# Tuning a minibinder against ALG13, side chain by side chain

Our starting design is a helical, 78-residue minibinder that lies against ALG13, a subunit of UDP-N-acetylglucosamine transferase.

Target: MRVFVTVGTTSFDQLIQTVTKDKCIEVLRKKGFSEMVLQIGRGCEPSFSSHANMKLSWFRLKDCIKEEFQQADLVISHAGAGSCLEALSENKPLLIVTNDTLMGNHQTELADKLHTEECAYQSTVINLIQVLDTAHFESLKKFPSGQPSLFANYLDSLMDVG

Starting design: GKTFEKVFKEAVKEYPDKFKNLGAYASDEAYDEALDIALEKVKEELGISEEKIKEKKKELTLGIYLFLFELMKEENKQ

Backbone model:
Amino acid sequence: MRVFVTVGTTSFDQLIQTVTKDKCIEVLRKKGFSEMVLQIGRGCEPSFSSHANMKLSWFRLKDCIKEEFQQADLVISHAGAGSCLEALSENKPLLIVTNDTLMGNHQTELADKLHTEECAYQSTVINLIQVLDTAHFESLKKFPSGQPSLFANYLDSLMDVG
Amino acid sequence: GKTFEKVFKEAVKEYPDKFKNLGAYASDEAYDEALDIALEKVKEELGISEEKIKEKKKELTLGIYLFLFELMKEENKQ
């Protein structure tokens, strides 16, 4: 299985450093992951010296990111709206990692809502390895991909339209 | 009566630059701007009060993002 770790076009070096630690790789291996692809954006190049049990690769940007989401069995994402929505629209298990230094930002609100709706797991960088170890990604809710009318119908019902 | 689907499809035609660029790489600012336009259309075209929007803000925001993202994926396949 493959895990795709993305920070989009930004930098989140603490996330990249945490997922490449031996302890994190051990947890992911136990869950059946054998490959990790890292989108590091503008971050520092990762250093890996002891990862014989995980095939690691990284890139900054690609013209077509959709394939990375399609090939992933798990997406670990920064709290950017675009990355999170792409993972959900491809019906991929999602873990959203928030930056511990920010309070009340818009990214945290989206992550909180997706977690409350059981569509994603949410973690800080500090708690990430524990959340990965205990998560049941198979229990996350799936979205009806390619059916925008179902979301429109939900909105109509939510707001008593029609 | 108008529906969310009809109102938002018309909004995409009216503001193509604000919606056509939504995707995995779009900034949070781009999503925020699209949301603001969508909420103004909800008030104008569907007659939904600001109070009801505030009451349901989180569910409405998530639903709008999901709808717009899926709609733009279909249109960008053209």

The binder's fourth helix supplies most of the interface, meeting target L85, K113, F143, F151 and L155. Helix 1 sets F4 against the target's hydrophobic C-terminal end, while helix 3 hydrogen-bonds to target H106 and Q107.

Every structure and outcome here is computed rather than measured. Each mutant alters the binder and is compared with its parent, the best design so far.

## 1. K58W+E70W

Binder K58 grazes target K113, while E70 touches target P148 and F151 and hydrogen-bonds to the G146 backbone. Would swapping the parent for K58W+E70W improve our hit?

Prediction: No, it's a lateral change.

W58 meets target E109 and L110, and W70 spreads onto target F143 and S145. The added packing may only offset lost hydrogen bonding. The parent stays.

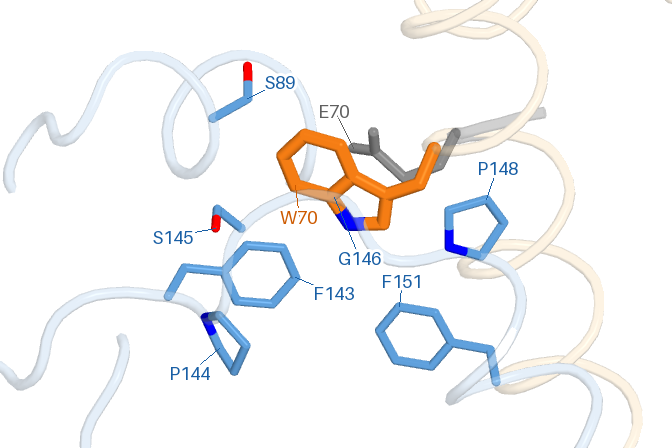
E70W near target F143, P148 and F151, with the old side chain gray, the new one orange and target residues blue. In every panel, a dashed line is a polar contact in that particular model; only those that persist from model to model count as bonds in the text.

## 2. F4I+E70R

Binder F4 rests on target L155, D156, M159 and V161, and E70 bonds to target G146. Does F4I+E70R do anything to binding?

Prediction: Yes, it weakens it.

The binder shifts. I4 keeps most of its neighbors, but R70 only brushes target P148. Losing the G146 bond may matter, though either mutation could be responsible.

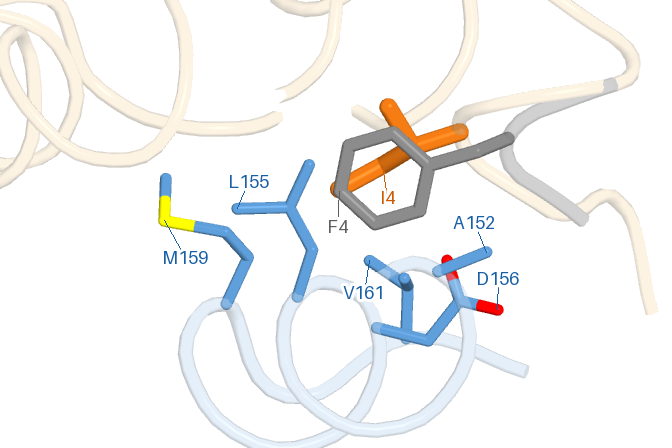
F4I beside target L155, D156, M159 and V161.

## 3. K58E

Binder K58, on helix 4, makes only glancing contact with target K113. Does binding survive K58E intact?

Prediction: Yes, and it improves greatly.

E58 settles against target E109 and K113, and binder D28 and D36 gain hydrogen bonds to target H78 and H106, respectively. Reversing the charge beside K113 plausibly helps, despite the target's acidic D112 nearby. This becomes the parent.

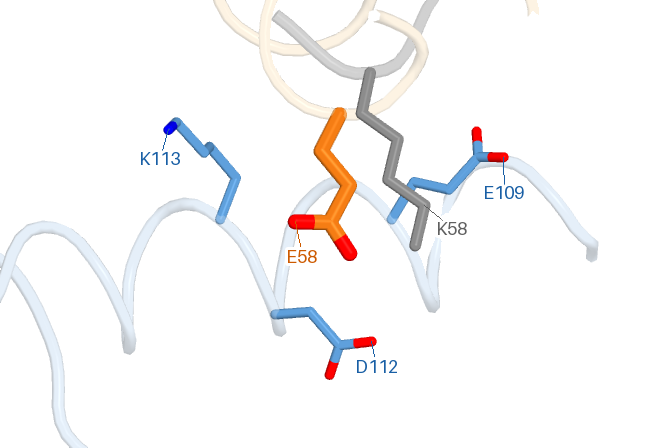
K58E among target E109, D112 and K113.

## 4. D32F

Binder D32, on helix 3, leans on target H106. Should D32F go into affinity maturation?

Prediction: No; it seems to undermine binding.

F32 finds no stable partner, and binder D28 loses its bond to target H78. A small polar side chain probably suits this histidine-lined patch better.

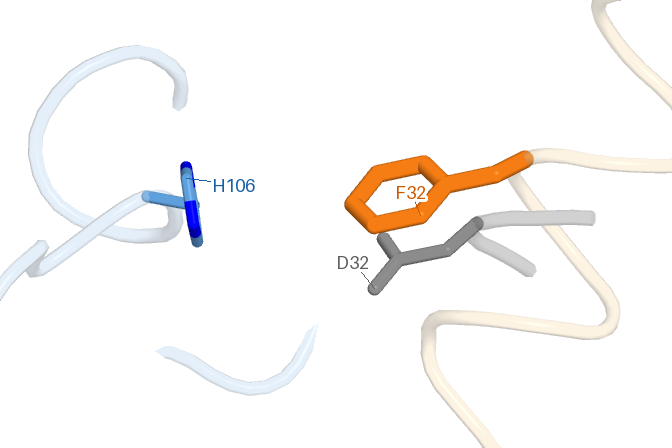
D32F with target H106.

## 5. G63A+L66A

On helix 4, G63 hardly reaches target F151 and L155, while L66 contacts target L85, F143 and F151. How does G63A+L66A fare against the parent?

Prediction: It fares better.

A63 nestles against target Y154 and L155, and A66 retains F143 and F151. Alanine favors helices more than glycine does, and trimming leucine may let the helix settle, but neither effect is isolated. Both mutations join the parent.

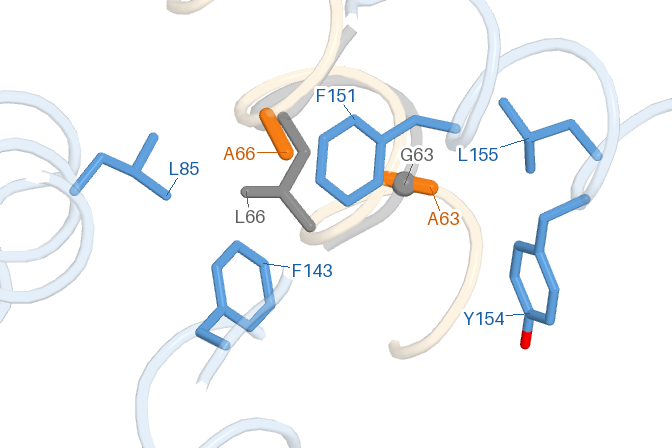
G63A and L66A facing target L85, F143, F151, Y154 and L155.

## 6. F69H

Binder F69, on helix 4, lies across target L85 and E86. Would switching to F69H improve our hit?

Prediction: No, it's a sideways move.

H69 keeps both contacts, reaches target G82 and hydrogen-bonds to E86. The new bond may balance the loss of a more hydrophobic ring. The parent keeps phenylalanine.

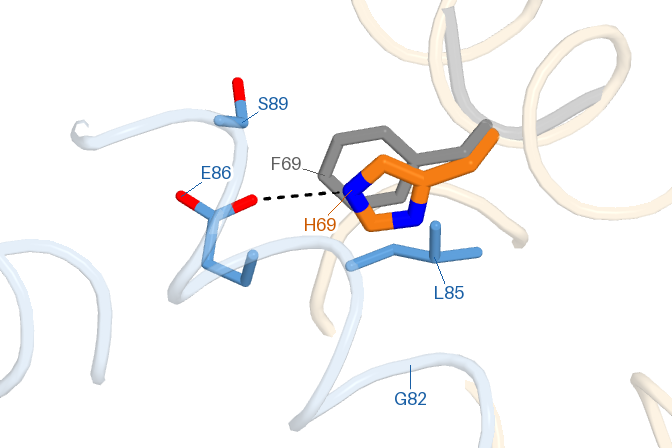
F69H near target G82, L85, E86 and S89.

## 7. T61V+Y65L

Midway along helix 4, T61 touches target E109, and Y65 touches target A81 and H106. Does T61V+Y65L affect binding at all?

Prediction: Not really, it's neutral.

L65 lets go of H106 as V61 picks it up, so the changes may cancel. Neither is kept.

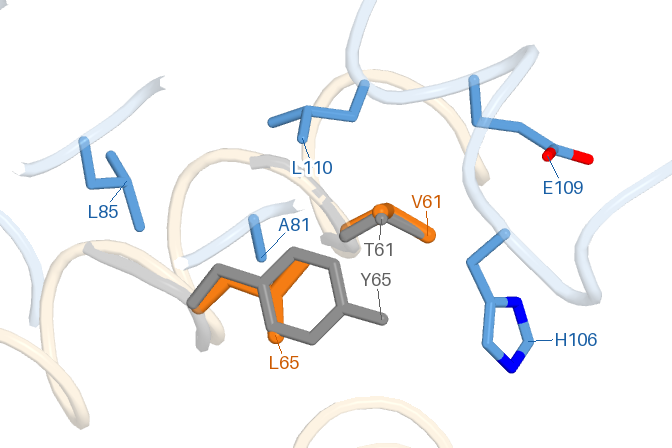
T61V and Y65L beside target A81, H106 and E109.

## 8. A24F+K56M

Binder loop residue A24 contacts target I65 and E86, while K56 on helix 4 contacts target L158 and M159. Does binding come through A24F+K56M intact?

Prediction: No, it weakens sharply.

F24 reaches the target's Q39, F69 and S83, M56 retains only M159, and helix 3 loses contacts with target H78 and H106. The bulkier loop may displace that helix, though K56M could contribute too.

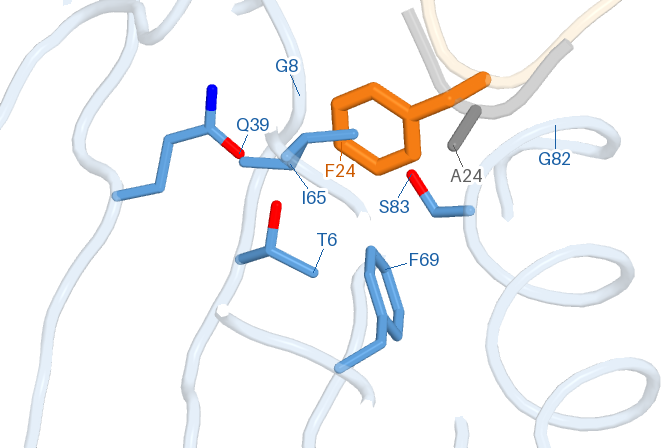
A24F among target Q39, I65, F69 and S83.

## 9. L62N+E70R

Binder L62 sits against target K113, L114 and F143, and E70 bonds to the target's G146 backbone. Does L62N+E70R belong in affinity maturation?

Prediction: No; it seems to undermine binding severely.

N62 bonds to the backbone of target L110 but leaves L114 and F143, while R70 bonds to that of target P144. A polar amide probably suits this greasy site poorly, but arginine may share the blame.

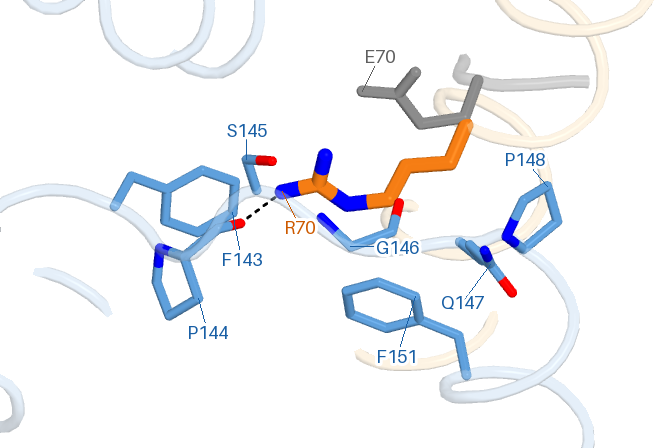
E70R near target P144, S145, G146 and P148.

## 10. I48W

Binder I48, in the loop before helix 4, touches target M159. How does I48W compare with the parent?

Prediction: It fares far worse.

W48 extends to target L155 and V161, while binder F4 loses its packing against target D156 and M159. The large indole apparently competes for space that F4 already uses.

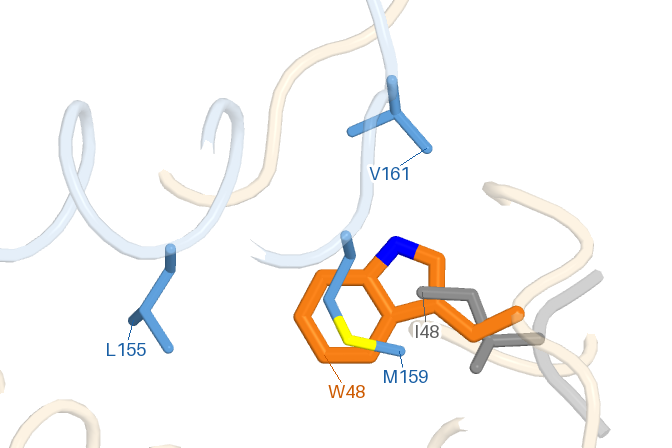
I48W beside target L155, M159 and V161.

## 11. T3A+E58F

Near the binder's N-terminus, T3 rests on target D156, while E58 contacts target E109 and K113. Would trading the parent for T3A+E58F improve our hit?

Prediction: No, it's a setback.

A3 bonds to D156 through its backbone, and F58 lies against target E109 and D112, losing K113. This fits a preference for negative charge at position 58, although T3A clouds the comparison.

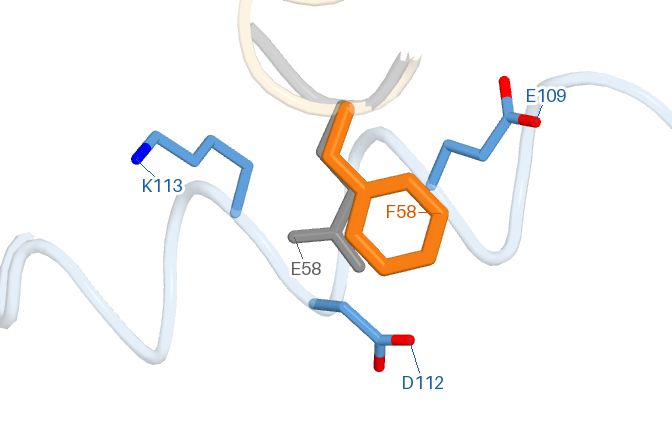
E58F among target E109, D112 and K113.

## 12. T3N+L71Y

Binder T3 contacts target D156, and L71, late in helix 4, contacts target P148. Does T3N+L71Y do anything to binding?

Prediction: Yes, it strengthens it.

N3 only skims the target, Y71 stays on P148, and binder F4 gains target A152. Aromatic rings often stack well on proline, but the contacts don't clearly explain the gain. Both mutations enter the parent.

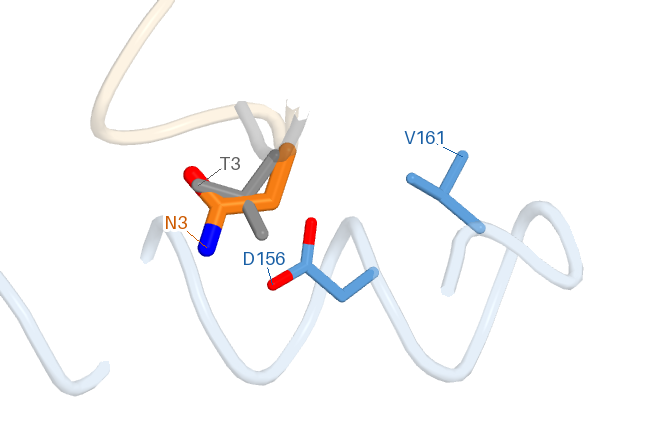
T3N near target D156 and V161.

## 13. F69Y

Binder F69 now covers target L85, E86 and S89. Does binding survive F69Y?

Prediction: Yes, intact.

Y69 preserves that packing and adds a hydrogen bond to E86. As with histidine, the bond brings no clear benefit, perhaps because water serves the glutamate equally well. The parent stays.

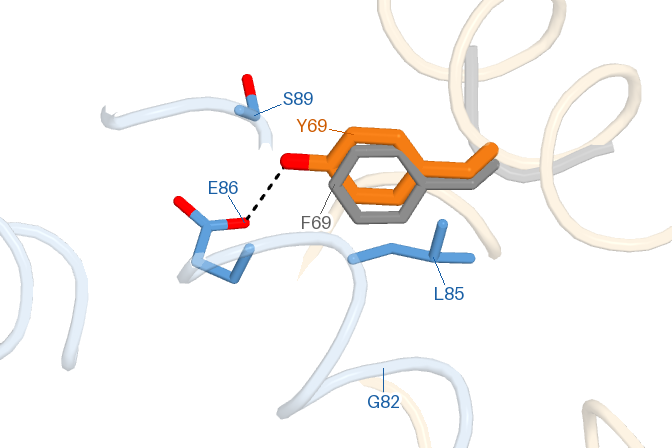
F69Y facing target L85, E86 and S89.

## 14. N3T+F67Y

Binder N3 lightly brushes target D156 and V161, while F67 on helix 4 rests on target P148 and A152. Should N3T+F67Y go into affinity maturation?

Prediction: Optional; binding seems unaffected.

T3 regains D156, and Y67 keeps both neighbors, suggesting that the ring does the work with or without a hydroxyl. Neither mutation is carried forward.

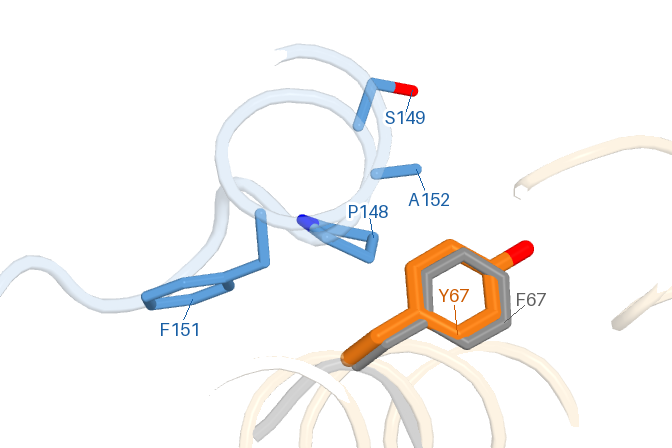
F67Y beside target P148, S149, F151 and A152.

## 15. A24V+F67E

Binder A24 now just reaches target G82, and F67 sits on target P148 and A152. How does A24V+F67E fare against the parent?

Prediction: It fares much worse.

V24 meets target I65, F69 and E86, but E67 makes no lasting contact, and binder F4 slips off target M159 and V161. Replacing a packed ring with a charge is a likely cost, and extra bulk at position 24 may be another.

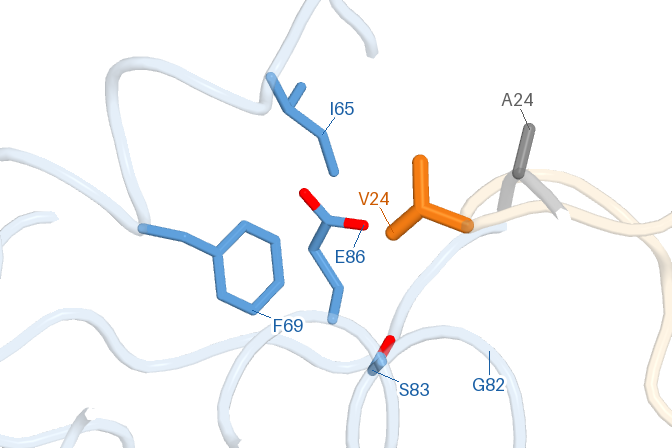
A24V among target I65, F69, G82 and E86.

## 16. F8L+E59Y

Binder F8, on helix 1, touches target L155. E59, on helix 4, forms a salt bridge with target K113 and contacts its Y154 and L158. Would adopting F8L+E59Y improve our hit?

Prediction: No, it's a lateral change.

L8 nearly loses L155, and Y59 trades the salt bridge for a hydrogen bond. A new salt bridge between binder K52 and target D160 may compensate. The parent stays.

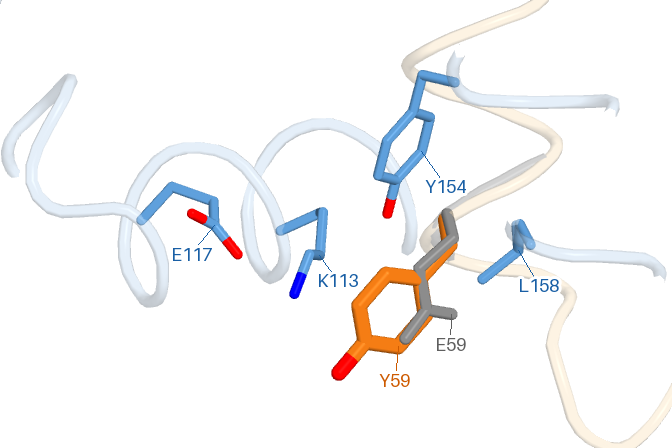
E59Y near target K113, Y154 and L158.

## The best design

Mutant 12, carrying T3N+K58E+G63A+L66A+L71Y, comes out on top. It is predicted to bind far better than the starting design, with a confidently modelled interface.

Final design: GKNFEKVFKEAVKEYPDKFKNLGAYASDEAYDEALDIALEKVKEELGISEEKIKEKKEELTLAIYAFLFEYMKEENKQ

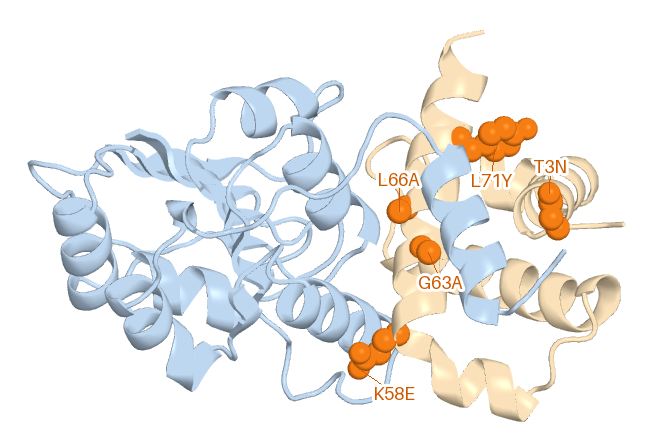
The final complex, with the target pale blue, the binder pale orange and side chains that differ from the start as orange spheres.

## What ALG13 wants from a binder

The predictions favor a closely fitted helix 4. The clearest single preference is glutamate at binder position 58, beside target K113. Alanines at 63 and 66 are favored as a pair against target F143, F151, Y154 and L155. Asparagine at 3 and tyrosine at 71 also help as a pair.

The models appear to favor hydrophobic side chains at binder positions 4, 62 and 67, although each is only changed alongside another residue. Position 69 accepts phenylalanine, tyrosine or histidine. On helix 3, aspartates at 28, 32 and 36 engage the target's H78, H106 and Q107 patch.

The predictions argue against tryptophan at binder position 48 and phenylalanine at 32. With less certainty, they also disfavor bulk at 24, asparagine at 62, glutamate at 67 and arginine at 70. Overall, they favor side chains that fit without dislodging their neighbors.